Side-chain preferences of a nanobody against a putative Se/S carrier protein

The target was a putative Se/S carrier protein-like domain-containing protein from Enterobacterales, possibly represented here by a single domain.

Target sequence: MNIRYLFLFHTPLGAVLLKKALAQRQIMFRVFDAPRQLTAECGVAVSFNLPHDDCFQPFLNQDVSAVYRLDNESFPVLMWRDEQ

Starting nanobody (VHH) sequence: QVQLQESGGGLVQAGGSLRLSCTTSGFTSGSFVMSWFRQAPGEEREFVGAIGLLNGQTDYADSVEGRFTISRDNAKNTFYLQMNSLKTEDTAVYYCARNREGSTDILRPSNYAVWGQGTQVTVSS

Here is the predicted structure of the unmutated complex.
């Protein structure tokens, strides 16, 4: 079973770093405009799937502002937020 | 050198099913994603779904999630798109594509280096 995560960023650098990390691990990802209801900082979002047993924390970098879990039928669930 | 060929398209009634095939004649190092795209007349190519060659992980456009399934056979040179519960808006030319080396951003056609010639799917009401 896979879980879909959505990463948001303080700056575009966070997205660049995440895309590089995902590509190095051969993890498919999507890049798109951040959902308007979730962010006011950086307009770029990255989403990708992980197996249920895998953790998202290794993918954090200093420019990630928040991580949500996406469910098809509900509002995204906040999983982590940078406390700066 | 590397070639992709789609087959299995045709005319089908709404609510029906079709299975498309994509046959590849080889792989290059660094190519990790095979995807399906579709294009209706007068529109841009639209992402349908992708499969990762290393881990078999799949991802799908929201418009087809739950209705379409990507798979591959054990020989690893044929990929399938199983399309169920077809709707008239699924009418399009369907293309398979292989990613550009080092790219796993799956949504953009520019991230794909090799494309098939396409197979027509027509869904009648």
């Amino acid at each position: 079973m896979n879980i879909r995560y959505l990463f948001l960023f303080h700056t575009p650098l966070g997205a660049v770093l995440l895309k590089k990390a995902l590509a190095q691990r051969q993890i498919m990802f999507r890049v798109f405009d951040a959902p308007r209801q979730l962010t006011a900082e950086c307009g770029v979002a990255v989403s990708f799937n992980l197996p249920h047993d895998d953790c998202f924390q290794p993918f954090l970098n200093q420019d990630v502002s928040a991580v949500y879990r996406l469910d098809n039928e509900s509002f995204p669930v906040l999983m982590w937020r940078d406390e700066q | 050198q590397v070639q992709l060929q789609e087959s299995g398209g045709g005319l089908v009634q709404a609510g029906g099913s079709l299975r498309l095939s994509c046959t590849t004649s080889g792989f290059t190092s660094g190519s990790f994603v095979m995807s399906w795209f579709r294009q209706a007349p007068g529109e841009e190519r639209e992402f349908v779904g992708a499969i990762g060659l290393l881990n078999g992980q799949t991802d799908y456009a929201d418009s087809v999630e739950g209705r379409f399934t990507i798979s591959r056979d054990n020989a690893k040179n044929t990929f399938y798109l199983q399309m169920n519960s077809l709707k008239t808006e699924d009418t399009a030319v369907y293309y398979c594509a292989r990613n550009r080396e080092g790219s796993t951003d799956i949504l953009r056609p520019s991230n794909y280096a090799v494309w098939g010639q396409g197979t027509q799917v027509t869904v009648s009401s």

Numbering is sequential along each chain and follows no antibody scheme. The site centred on the target loop Q26, I27, M28 and F29, bordered by helical A23 and the strand residues N2, R4, R30, V31, N49 and P51. All structures and binding effects described here were computed, not measured. Each candidate was made from, and compared with, the best design at that point, termed the parent.

1. D59->M in CDR2 was predicted to diminish binding greatly. The aspartate had formed salt bridges with target R4 and R30, whereas the methionine variant could not be placed reliably. A neutral side chain probably left these two positive charges without a partner.

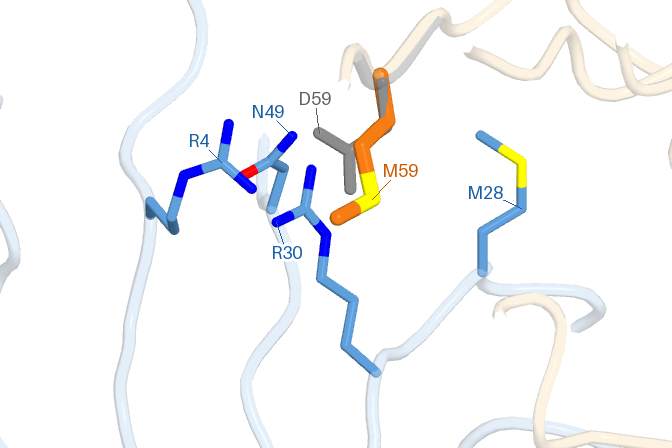
D59->M overlaid on the parent's pose near target R4, M28, R30 and N49, with the old side chain gray, the new one orange and target residues blue. Throughout, dashed lines are the polar contacts of just the one model drawn; the discussion ignores those that don't recur across predictions.

2. A50->L in CDR2 was predicted to be strongly deleterious. Alanine had only grazed target M28, and no dependable complex emerged with leucine, suggesting too little room for a larger, branched side chain.

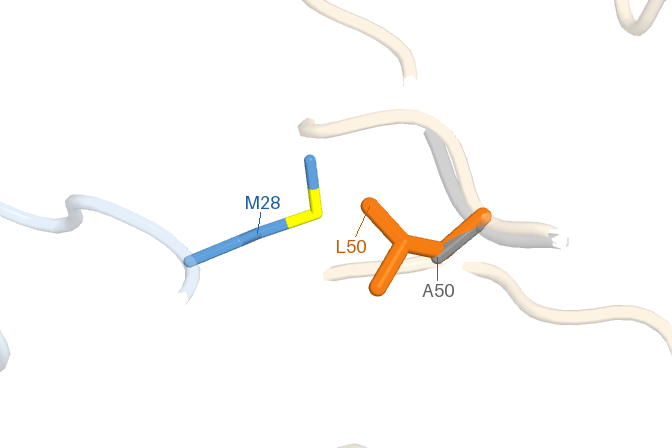
A50->L overlaid on the parent's pose beside target M28.

3. Together, Q57->N in CDR2 and I106->W in CDR3 were predicted to diminish binding sharply. Q57 had hydrogen-bonded to the backbone of target N49, while I106 lay against target M28 and R30 and shared a backbone hydrogen bond with F29. The candidate's binding mode was uncertain; the shorter amide, the bulky indole or both could have been responsible.

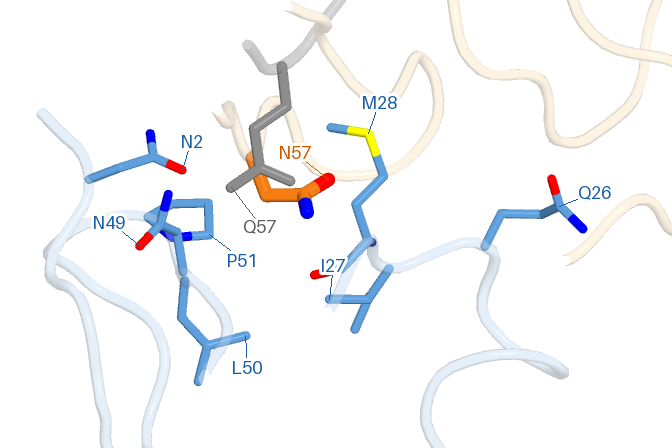
Q57->N with nearby target residues, including N2, M28, N49 and P51.

4. The CDR3 pair L107->P and R108->I was predicted to be deleterious. In the parent, L107 rested on target R30 and R108 brushed target V31, but the candidate had no well-defined placement. Proline may have distorted the loop, although its effect could not be separated from the loss of charge next door.

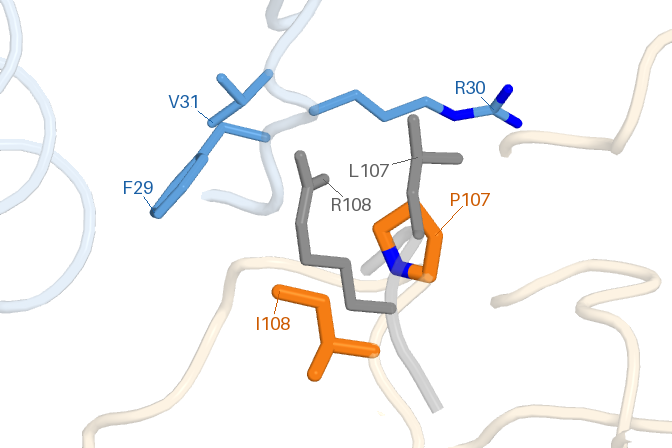
L107->P and R108->I beside target F29, R30 and V31.

5. F32->Y in CDR1 was predicted to be neutral and was not retained. Neither ring made a persistent target contact, so the added hydroxyl apparently found no useful partner.

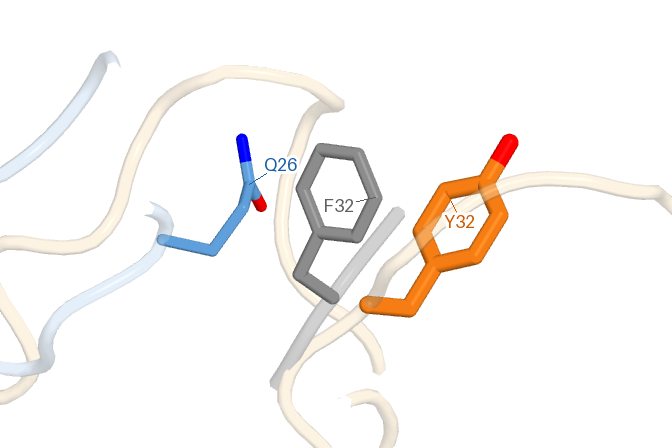
F32->Y near target Q26.

6. For G102->R in CDR3, the prediction was essentially unchanged binding, and the parent stood. Both residues made only marginal contact with target A23, suggesting that the long, charged side chain was accommodated without contributing.

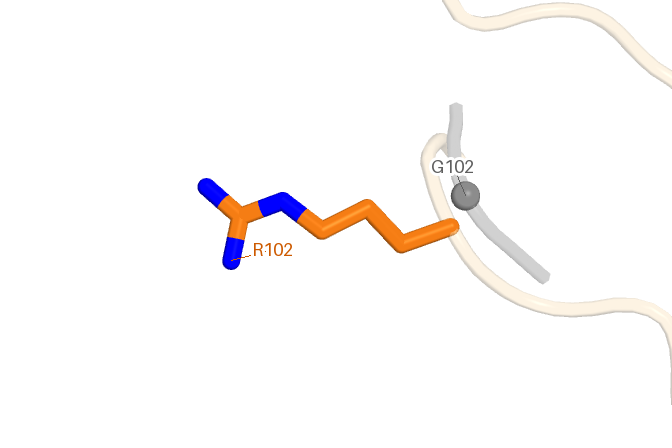
G102->R, with no target residue close enough to be drawn.

7. I106->Q in CDR3 was predicted to be severely deleterious. Isoleucine had contacted target M28 and R30 and paired with the F29 backbone, whereas glutamine yielded no credible complex. A polar amide was probably a poor match for methionine and the aliphatic stem of arginine.

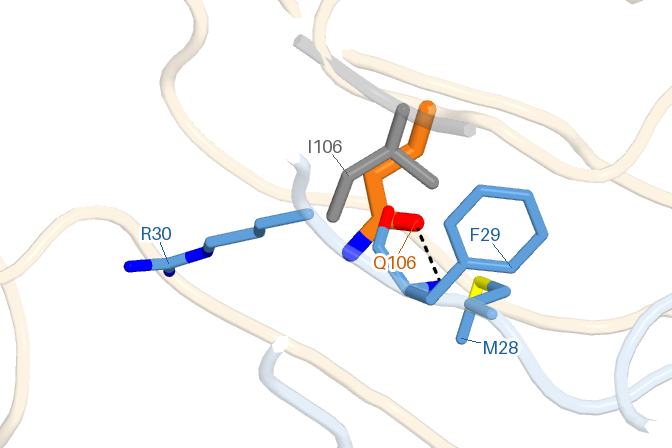
I106->Q beside target M28, F29 and R30.

8. Combining D59->P in CDR2 with I106->M in CDR3 was predicted to diminish binding greatly. The candidate, which could not be positioned with confidence, lacked both the carboxylate that engaged target R4 and R30 and the branched side chain against target M28. The charge loss echoed candidate 1, but the share due to each mutation remained unresolved.

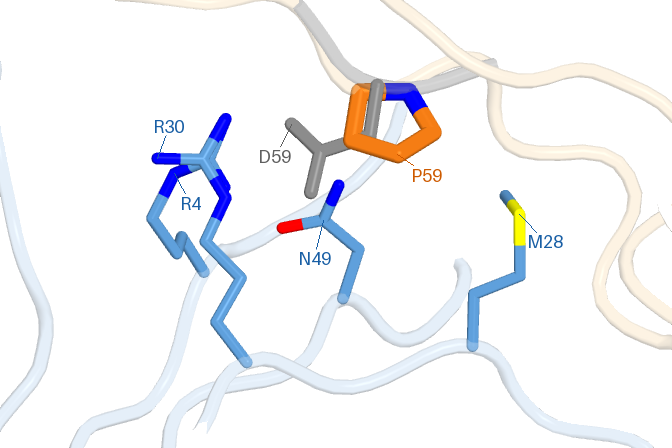
D59->P overlaid on the parent's pose near target R4, M28, R30 and N49.

9. F32->N in CDR1 with N55->S in CDR2 was predicted to boost binding, and this candidate became the parent. N32 hydrogen-bonded to target Q26, where phenylalanine had made no lasting contact, while S55 gave up a faint contact with the same residue. Asparagine can both donate and accept hydrogen bonds, making it a plausible partner for glutamine, though this comparison alone isolated neither mutation.

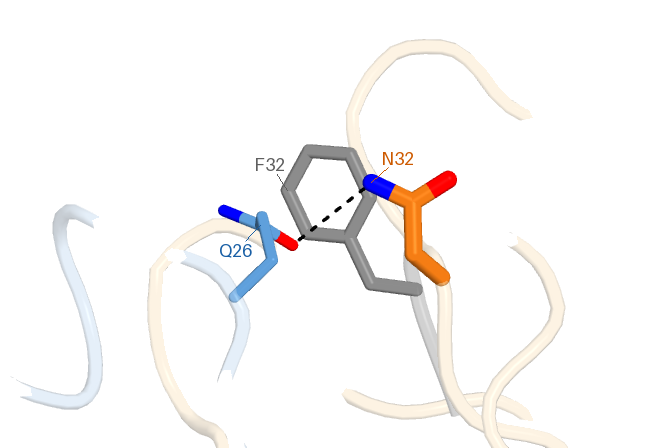
F32->N beside target Q26.

10. G30->S in CDR1 was predicted to be deleterious. Glycine had lightly touched target Q26, and serine kept no regular contact. So small a difference hardly explained the result; the loop may have relied on glycine's backbone freedom.

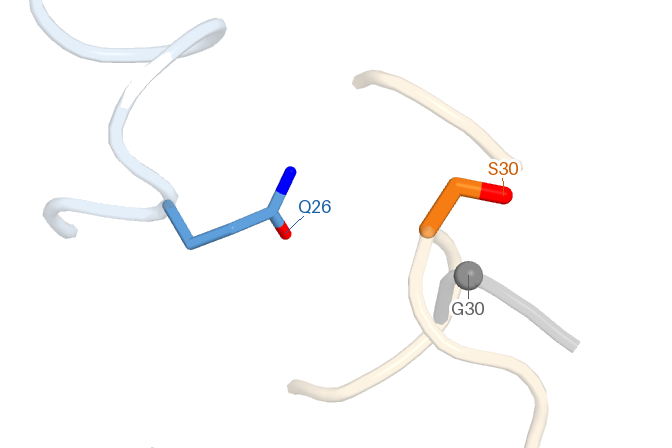
G30->S near target Q26.

11. T104->P in CDR3 was predicted to be neutral and was not carried forward. Proline lost threonine's packing against target Q26 and its hydrogen bond to the I27 backbone, but gained packing against A23. Both the packing and the backbone hydrogen bond with target F29 survived. The new nonpolar contact may have offset the losses.

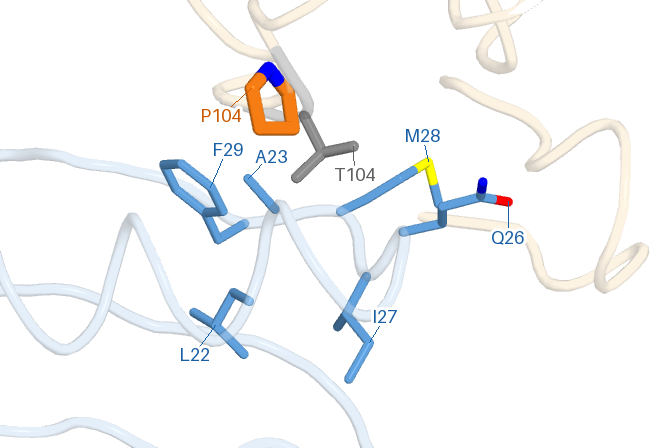
T104->P among target L22, A23 and Q26 to F29.

12. T104->M was predicted to boost binding greatly and was adopted into the parent. Methionine gave up the hydrogen bond to target I27 but lay against A23, Q26, I27, M28 and F29, preserving the backbone bond with F29. Its long, flexible, nonpolar side chain appeared to fit the surface between helix and loop more fully than threonine or proline.

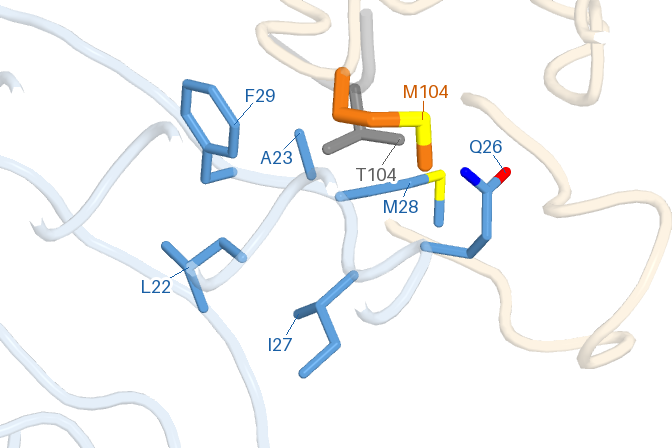
T104->M among target L22, A23 and Q26 to F29.

13. On its own, Q57->N in CDR2 was predicted to diminish binding. In this parent, glutamine skimmed target N2, M28, N49 and P51. Asparagine, one methylene shorter, reached only the first two, and binder L54 also lost its packing against target Q26. The longer side chain may therefore have helped to seat CDR2 as a whole.

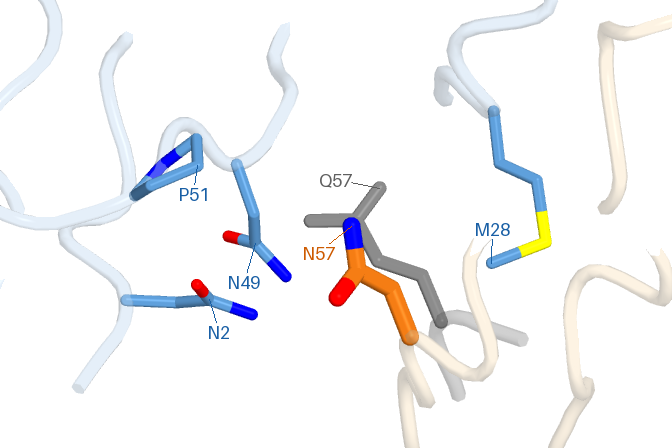
Q57->N with target N2, M28, N49 and P51.

14. D105->E in CDR3 was predicted to be beneficial, giving a new parent. Both acids lay against target F29 and V31, so the contacts did not explain the gain. The extra methylene may have allowed a closer fit to these hydrophobic residues while preserving the charge.

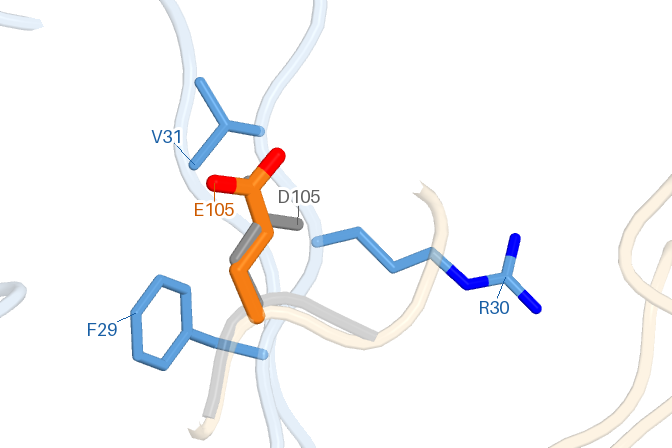
D105->E beside target F29, R30 and V31.

15. I51->M in CDR2 together with G102->N in CDR3 was predicted to be strongly deleterious. The original residues had only grazed target M28 and A23, respectively, yet no reliable complex was obtained. The earlier tolerance of arginine at position 102 cast suspicion on I51->M, perhaps through altered packing within the nanobody, but neither mutation was tested alone.

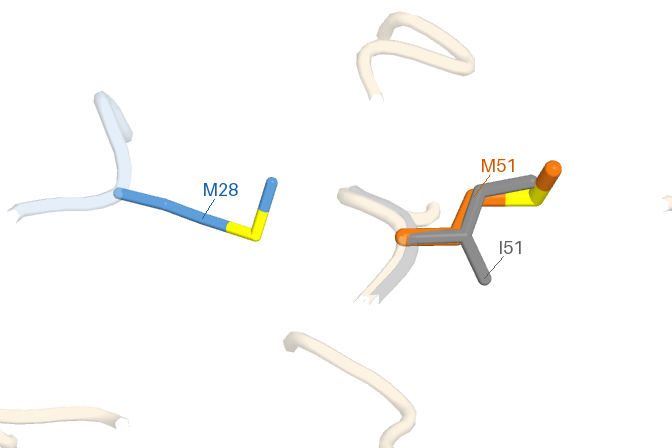
I51->M overlaid on the parent's pose beside target M28.

16. The CDR2 mutations G52->W and Q57->N were jointly predicted to diminish binding sharply. Tryptophan pressed against target Q26 and M28, where glycine had scarcely reached M28. Meanwhile, position 57 lost light contacts with target N2 and P51, and binder N32 lost its hydrogen bond to Q26. The indole may have crowded that bond out, although Q57->N had already been unfavourable by itself.

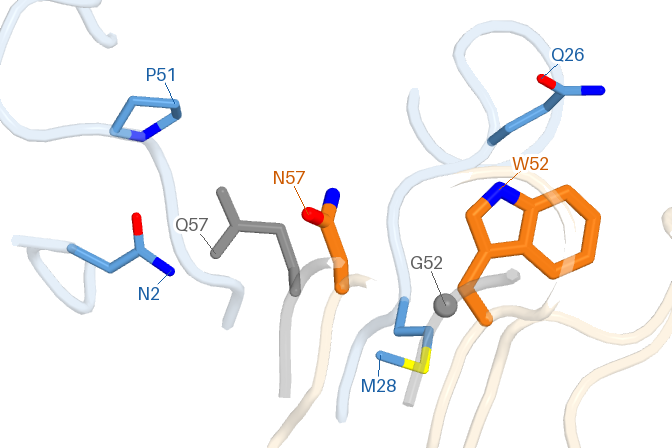
G52->W and Q57->N with target N2, Q26, M28 and P51.

17. The reversion S55->N in CDR2 was predicted to leave binding about the same, and serine was kept. Asparagine restored only a glancing contact with target Q26. This indifference suggested that F32->N had supplied the gain in candidate 9.

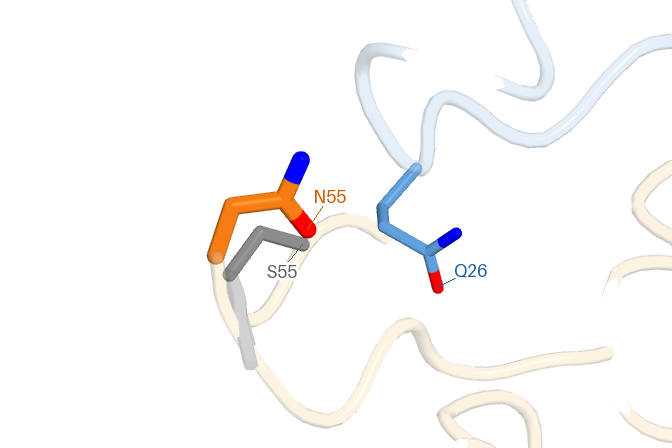
S55->N near target Q26.

The best design overall was candidate 14, which carried F32->N, N55->S, T104->M and D105->E. Its interface was modelled with confidence, and it was predicted to bind far better than the starting nanobody.

Final sequence: QVQLQESGGGLVQAGGSLRLSCTTSGFTSGSNVMSWFRQAPGEEREFVGAIGLLSGQTDYADSVEGRFTISRDNAKNTFYLQMNSLKTEDTAVYYCARNREGSMEILRPSNYAVWGQGTQVTVSS

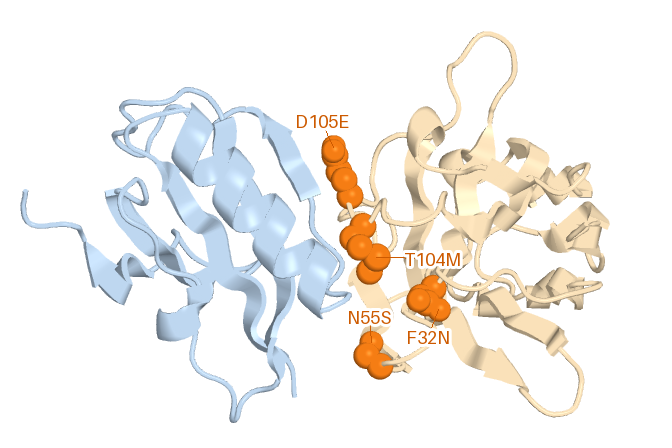
The final complex, with the target pale blue, the binder pale orange and side chains that differ from the start shown as orange spheres.

Taken together, the predictions favoured a binder whose CDR3 lay along the target loop, with positions 104 and 106 hydrogen-bonded to the backbone of target F29. They preferred a long nonpolar methionine at 104, glutamate over aspartate at 105, and hydrophobic isoleucine at 106, with L107 resting on target R30. Outside CDR3, they favoured an acid at 59 facing target R4 and R30, a small amide at 32 to engage target Q26, and the reach of glutamine at 57. Binder V33, L54 and Y60 contacted target M28, Q26 and R30, respectively, but were never varied.

The predictions argued against removing the charge at 59, placing a polar amide at 106, shortening Q57, or enlarging binder G30 and A50. Tryptophan at 52 or 106, methionine at 51 and proline at 107 also warranted caution, although each appeared only in an unfavourable pair.